Replacements at the interface of a minibinder and a SpoIIAA-like protein

The target was a SpoIIAA-like protein from Cytophagales: MADVTVFKQPYCEIVERENGVLYAKWMGFLKPDEVRAGCAFMTDLIKEKSYKVHLSDHRDLKVLSKDVQDYLVLEWFPEVESIGMVKVAALVSPDVFAKATVEKVNNEAKVGFLSITTFGNEEDCLNWLLN

The starting design was a minibinder of 74 residues: SEEEAEALKYHYEDGMQTILGIAKKTLEDIERRLREGDGEDRRALLRERRRQRRAHKERVAELEEAYEREMAKL

Co-folded model of the target and the binder:
């Protein structure tokens, strides 16, 4: 019933929300191995517990480097689509560097039915993910 | 190790190029809008340009500081 933190590192915190949302918060400049670690952990959770909706919180993100963008676009988003994810909400601040790179990834992700949408506040993310 | 330091340097350079590319595109867009003047408040555009120049410098400095901190751990 309560939220459960299942992964906690300086660069990423993953929470199983009681409302059924798989939540991840990303912080800083994110090295490729840090992104792969958090994303692999989430992939295993999605397989195990059949999560369908994901909230990716980027409000403390500084930028997504090109290598990280490529990983998300070409590998991770297609993978989580293949195992049943249907919606991802990207929560961004007005920070131009983080927002630009998150939006680029969202637009370029190699997915067919997985919906990836960007919002500026958590309430809008949750309304979209849960309805 | 020497391999760890090289990987960290690659990551820093990748992040820096990403920041500089965004900065270039953002400022070029503002300069174009200032030249064209199509219905936009010029004073607001000049304020935005100043804000973006500051933001670019700050993000570069933040990445440099992050890189130095990571290198010190090696």
């Amino acid at each position: 019933m309560a939220d459960v933190t299942v992964f906690k590192q300086p660069y990423c915190e993953i929470v199983e929300r009681e409302n059924g949302v798989l939540y991840a918060k990303w912080m800083g400049f994110l090295k490729p191995d840090e992104v792969r670690a958090g994303c692999a952990f989430m992939t295993d959770l999605i397989k195990e517990k059949s999560y369908k909706v994901h909230l990716s919180d980027h409000r403390d993100l500084k930028v997504l480097s090109k290598d990280v963008q490529d990983y998300l676009v070409l590998e991770w988003f297609p993978e989580v689509e293949s195992i049943g994810m249907v919606k991802v909400a990207a929560l961004v601040s007005p920070d131009v560097f983080a927002k630009a790179t998150v939006e680029k990834v969202n637009n370029e992700a190699k997915v067919g039915f997985l919906s990836i949408t960007t919002f500026g506040n958590e309430e809008d993310c949750l309304n979209w993910l849960l309805n | 190790s020497e391999e760890e330091a090289e990987a960290l340097k690659y990551h820093y350079e990748d992040g820096m190029q990403t920041i500089l590319g965004i900065a270039k595109k953002t400022l070029e867009d503002i300069e174009r809008r200032l030249r064209e003047g199509d219905g936009e408040d010029r004073r607001a555009l000049l304020r935005e340009r100043r804000r973006q120049r500051r933001a670019h410098k700050e993000r570069v400095a933040e990445l440099e500081e992050a890189y130095e901190r990571e290198m010190a751990k090696l």

The site comprised the target's F29 to P32, a loop running into a helix from K62 to Q69, and a largely hydrophobic stretch from D95 to T101. The binder met it with two helices. Every structure and outcome here came from computation, with a model's judgment of the interface standing in for an experiment. Each trial was made from, and compared with, the best design so far, called the incumbent.

Trial 1 combined D14E and E62S. On helix 1, D14 hydrogen-bonded to the target's S65 and the backbone of K66 and D67. On helix 2, E62 lay against target F29 and formed a salt bridge with K62. The replacements were predicted to reduce affinity greatly. No reliable pose emerged, and the starting design stayed. Lengthening one acid may have spoiled its hydrogen bonds, and removing the other gave up a charge pair, but their effects could not be separated.

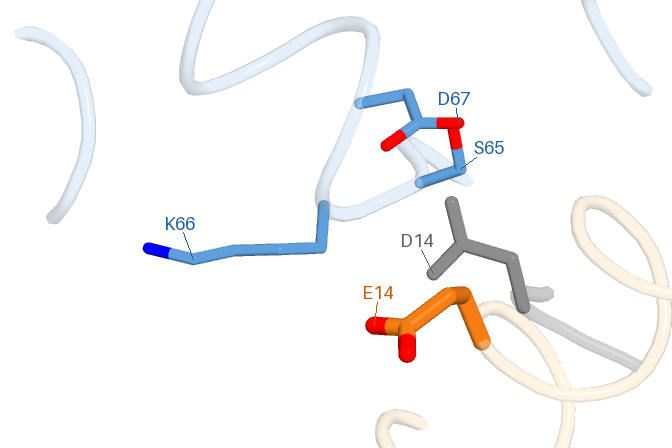
D14E is shown beside target S65, K66 and D67, with the old side chain gray, the new one orange and the target's residues blue. Throughout, dashed lines are the polar contacts of just the one model drawn; the discussion ignores those that don't recur across predictions.

Trial 2 paired H11I with R59F. H11, on helix 1, rested on the target's K31 and P32. R59, on helix 2, touched target F29, K62 and F97, hydrogen-bonded to the K62 backbone and formed a salt bridge with D95. The variant was expected to lose much of its affinity, and it could not be placed with confidence. Phenylalanine cannot supply arginine's polar bonds, a plausible cause, though H11I may also have contributed.

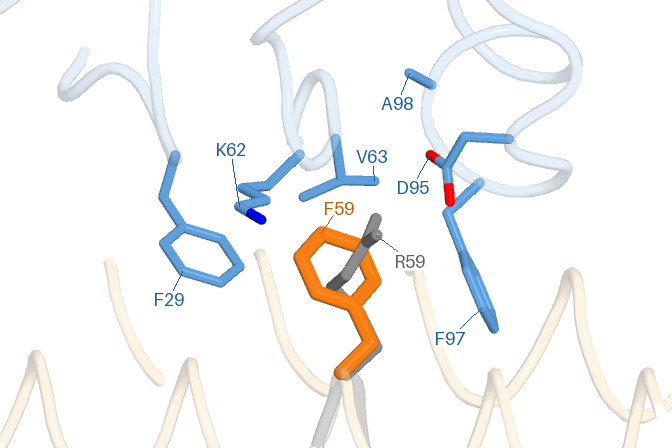
R59F is overlaid on the earlier design's pose, near target F29, K62, D95 and F97.

Trial 3 made D14T and E62K, changing the acids that held the target's S65 to D67 segment and its K62. The mutant looked like a long step backward in the model, with no dependable pose. Lysine would face a like charge at target K62, and threonine might not reach the backbone that aspartate had bound. Either could have been responsible.

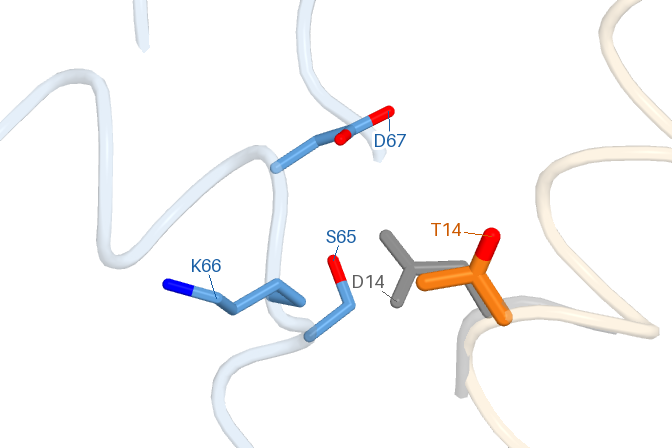
D14T is overlaid on the earlier design's pose, beside target S65, K66 and D67.

Trial 4 made H11N alone, replacing the ring that lay on target K31 and P32. There was reason to expect far weaker binding. The binder's position became uncertain, suggesting that a small polar amide could not provide the packing surface of a ring.

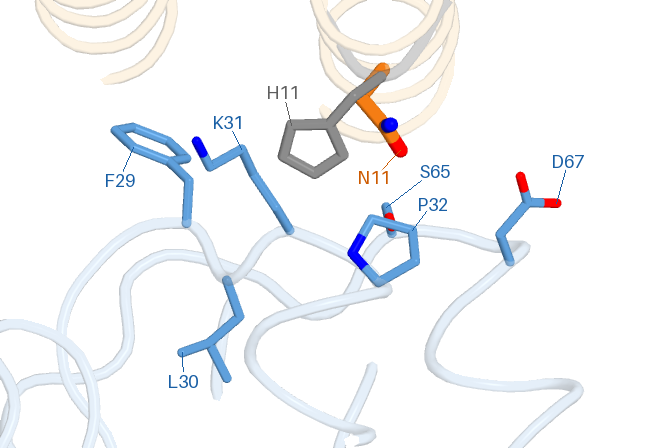
H11N is overlaid on the earlier design's pose, next to target F29, L30, K31 and P32.

Trial 5 introduced H11F and H56F. H11 sat against target K31 and P32, while H56, on helix 2, only grazed target F97. The pair enhanced predicted affinity and became the incumbent. F11 covered the target's F29, L30, K31 and P32, and both F56 and the binder's A23 now packed against target F97. Better burial of nonpolar surface was the likely reason, although this trial alone could not assign it to either replacement.

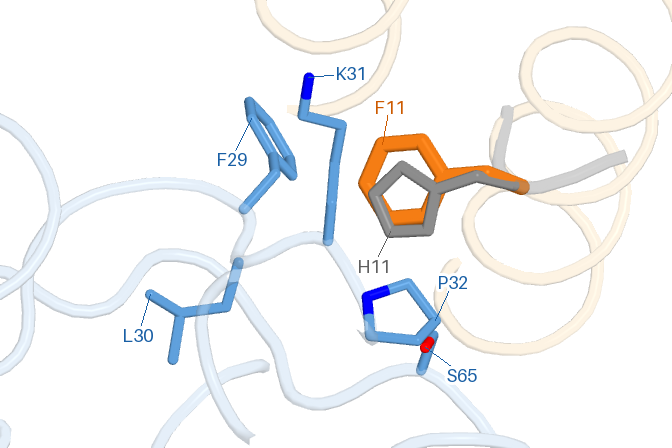
H11F is shown with target F29, L30, K31, P32 and S65.

Trial 6 made A55S and R59Y on helix 2. A55 had scarcely reached target F97, whereas R59 linked the target's D95 and K62 backbone. The variant was computed to lose affinity and was set aside. S55 hydrogen-bonded to target D95, and Y59 lay against target K62, V63, F97 and A98, bonding to the A98 backbone. Elsewhere, binder T26 and Q52 took over from I22 on target V96, and binder D14 lost its bond to the target's D67 backbone. The new contacts apparently did not repay those given up, which included the arginine's salt bridge.

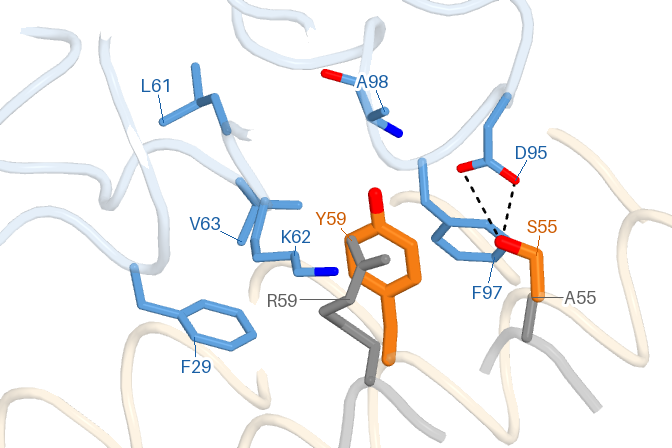
R59Y and A55S are shown among target K62, V63, D95, F97 and A98.

Trial 7 made F11H, restoring histidine where phenylalanine covered target F29 through P32. In the prediction the mutant looked like a wash, so the incumbent kept F11. H11 touched target K31 and P32 and hydrogen-bonded to the backbone of F29 and L30, perhaps trading packing for polar bonds. Since either ring served, H56F probably accounted for most of the gain in trial 5.

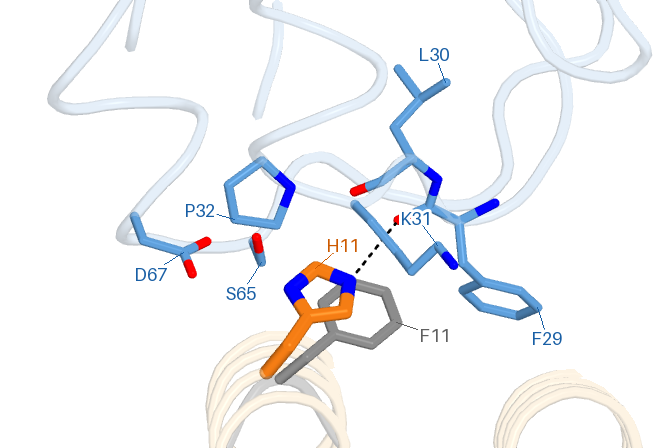
F11H is shown against target F29, L30, K31 and P32.

Trial 8 made L63D, at a helix 2 leucine that leaned on target F29. The calculation gave reason to expect much weaker binding, and it offered no trustworthy pose. Aspartate probably removed a hydrophobic contact while putting a charge where shedding water would be costly.

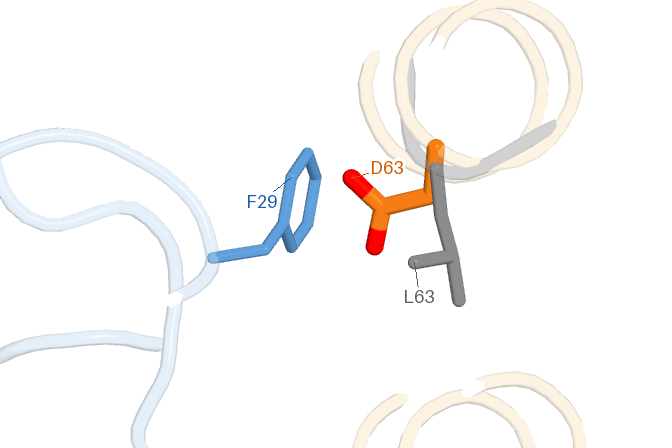
L63D is overlaid on the earlier design's pose, beside target F29.

Trial 9 made E62Y, at the glutamate that touched target F29 and paired with K62. The replacement sharply reduced modelled affinity and left the binding mode unresolved. As a lone change, it suggested that the salt bridge mattered, although tyrosine's bulk could also have been at fault.

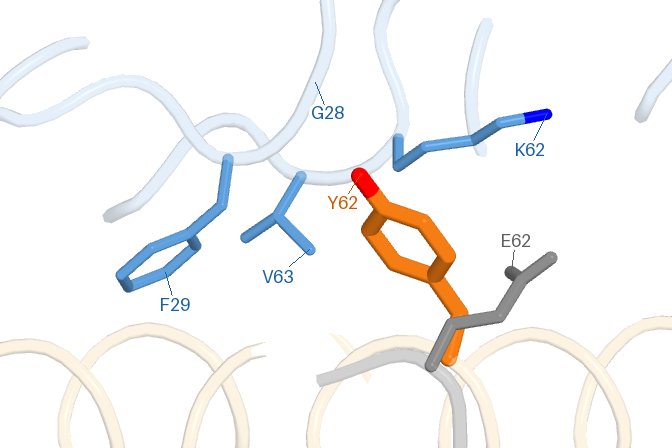
E62Y is shown near target G28, F29, K62 and V63.

Trial 10 combined A23D and F56M, at residues that met target F97 from helix 1 and helix 2 respectively. The variant was predicted to lose a great deal of affinity, and no convincing complex formed in the model. A carboxylate beside that target ring would probably be unfavorable, and flexible methionine might cover it less well than phenylalanine, but neither was tested alone.

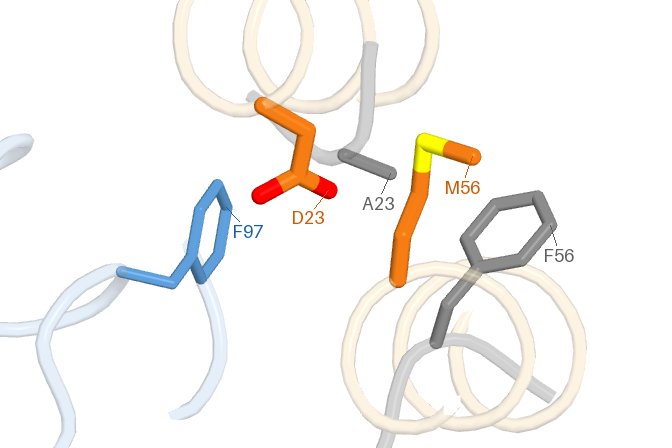
A23D and F56M are shown with target F97.

Trial 11 made T18V on helix 1, where threonine touched target V63. The mutant looked like an improvement in the model, and V18 joined F11 and F56 in the incumbent. The valine rested on target S65 and K66 instead. It has nearly threonine's shape, with a methyl in place of the hydroxyl, so it may have been easier to bury there.

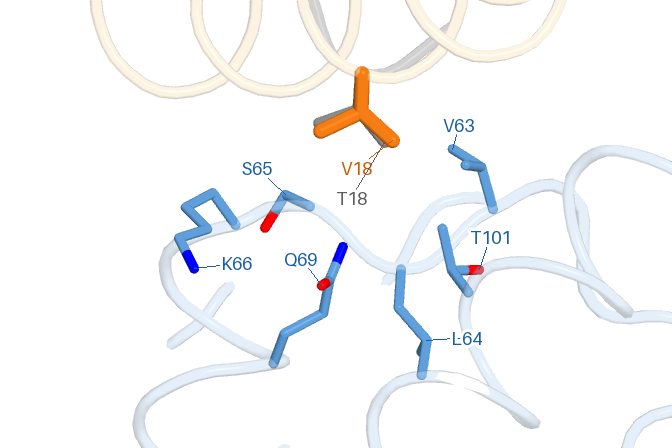
T18V is shown alongside target V63, L64, S65 and K66.

Trial 12 made R59L, at the arginine that bonded to target D95 and the K62 backbone while lying on F29 and F97. Binding was expected to be far weaker. Leucine still touched target F29, K62 and F97 but made neither polar bond, and binder Q52 replaced I22 against target V96. With the local packing partners retained, the loss pointed to arginine's charged head as the important part.

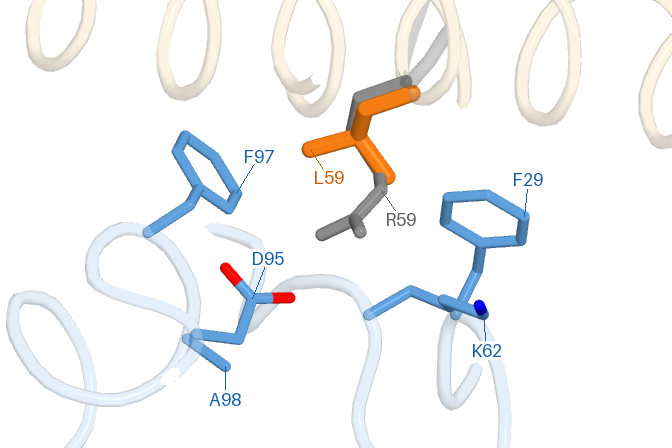
R59L is shown among target F29, K62, D95 and F97.

Trial 13 made F56W, enlarging the ring that met target F97. The replacement reduced computed affinity, and F56 stayed. Tryptophan touched the same target residue, so the contacts did not explain the difference. The larger ring may simply have fitted less comfortably.

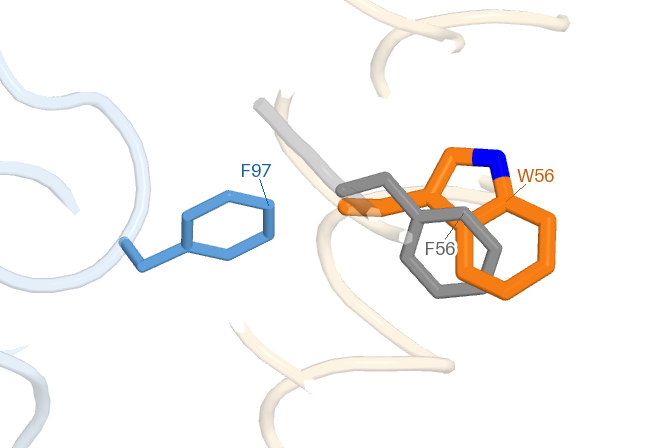
F56W is shown beside target F97.

Trial 14 paired A55M with E70F. A55 lay at the fringe of target F97, and E70, farther along helix 2, formed a salt bridge with target K31. The variant was predicted to lose affinity heavily, and its placement was unreliable. Phenylalanine could not keep the charge pair, and methionine may have crowded the interface, but the share of each remained unknown.

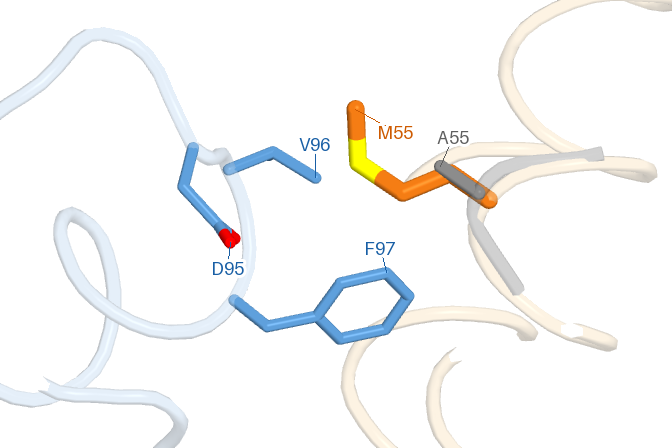
A55M is shown near target D95, V96 and F97.

Trial 15 made I19Y and Q52W. I19, on helix 1, nestled against target V63 and F97, while Q52, on helix 2, just brushed target V96. The modelled mutant looked like a large step backward and had no settled pose. Tyrosine may have been too big or polar for the isoleucine's place, though the tryptophan could also have interfered.

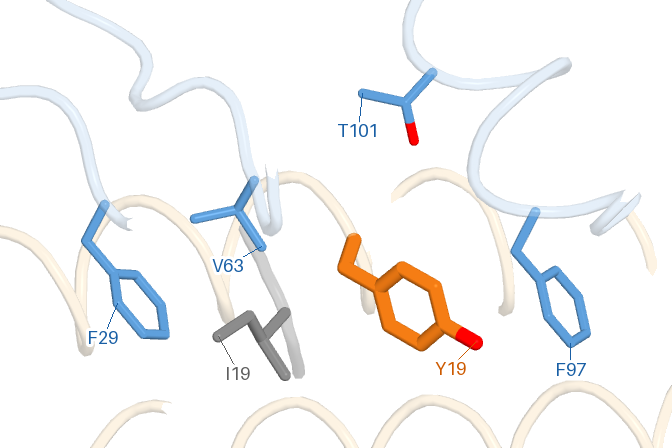
I19Y is shown with target F29, V63, F97 and T101.

Trial 16 combined E64K and A66F on helix 2. E64 had no consistent contact with the target, and A66 touched target F29. There was reason to expect stronger binding, and both replacements entered the incumbent. F66 spanned target F29 and K31, binder F11 gained a contact with target S65, and binder K64 still had no steady partner. The added aromatic packing was the more obvious explanation, but an effect of the charge reversal could not be excluded.

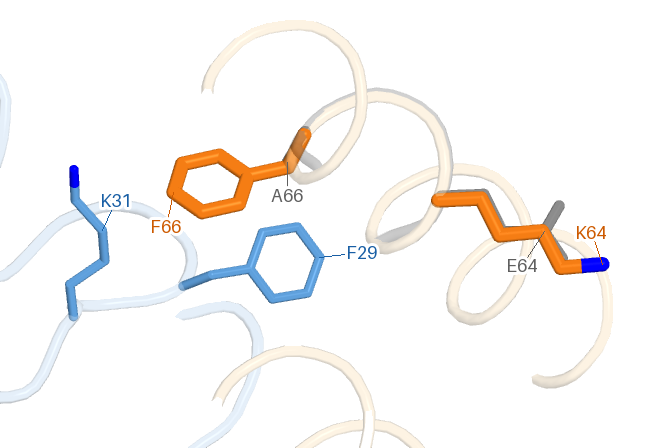
A66F and E64K are shown with target F29 and K31.

Trial 17 made L63V and E70A, shortening the leucine on target F29 and the glutamate paired with target K31. The replacements greatly reduced predicted affinity, and the model could not position the binder reliably. Valine may have fallen short of the ring, and alanine could form no salt bridge, so either or both may have mattered.

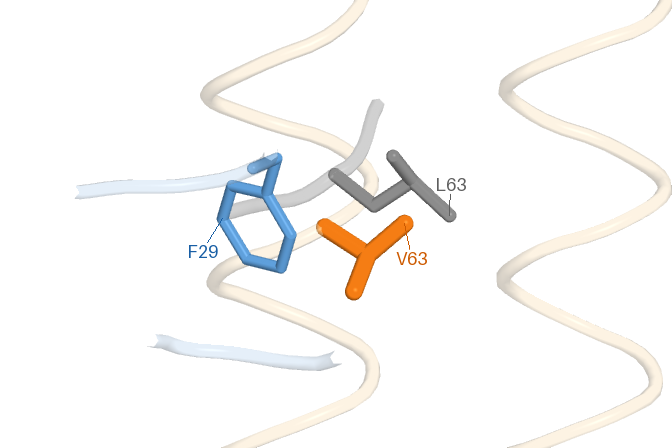
L63V is shown next to target F29.

Trial 18 made D14E and E62Q. D14 lay on target S65 and K66 and bonded to the backbone of K66 and D67, while E62 touched target F29 and paired with K62. The variant was expected to lose affinity and was not kept. E14 retained only packing on target K66, Q62 only packing on target F29, and binder V18 lost touch with target S65 and K66. Even these conservative changes removed polar bonds, which suggested that length at position 14, charge at position 62, or both were important.

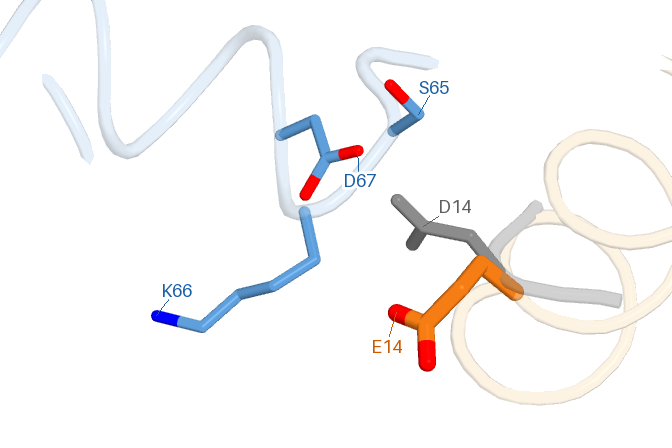
D14E is shown against target S65, K66 and D67.

The best design overall came from trial 16 and carried H11F, T18V, H56F, E64K and A66F. It was predicted to bind far better than the start, with a confidently modelled interface.

Its sequence was: SEEEAEALKYFYEDGMQVILGIAKKTLEDIERRLREGDGEDRRALLRERRRQRRAFKERVAELKEFYEREMAKL

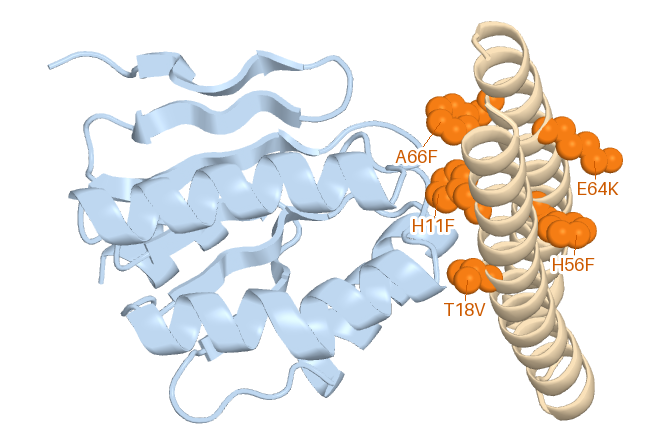
The whole final complex is shown with the target pale blue, the binder pale orange and the side chains that differ from the start as orange spheres.

The predictions favored a binder that covered the target's F29 and F97 with well-fitted nonpolar side chains. Around target F97, these were the binder's I19, I22, A23 and F56, with phenylalanine preferred to tryptophan at 56. Around target F29, they were binder L63, a ring at 11 (phenylalanine or histidine) and probably F66, which was only tested together with K64. Valine was preferred to threonine at binder position 18.

They also favored keeping the surrounding polar bonds: binder R59 to target D95 and the K62 backbone, binder E62 to target K62, binder D14 to the target's K66 and D67 backbone, and binder E70 to target K31. Single replacements supported R59 and E62, whereas the case for D14 and E70 rested on paired ones. The changes to avoid, by these predictions, were trading those charged residues for hydrophobic ones, putting an acid against either target ring, and shrinking position 11 to a small polar side chain.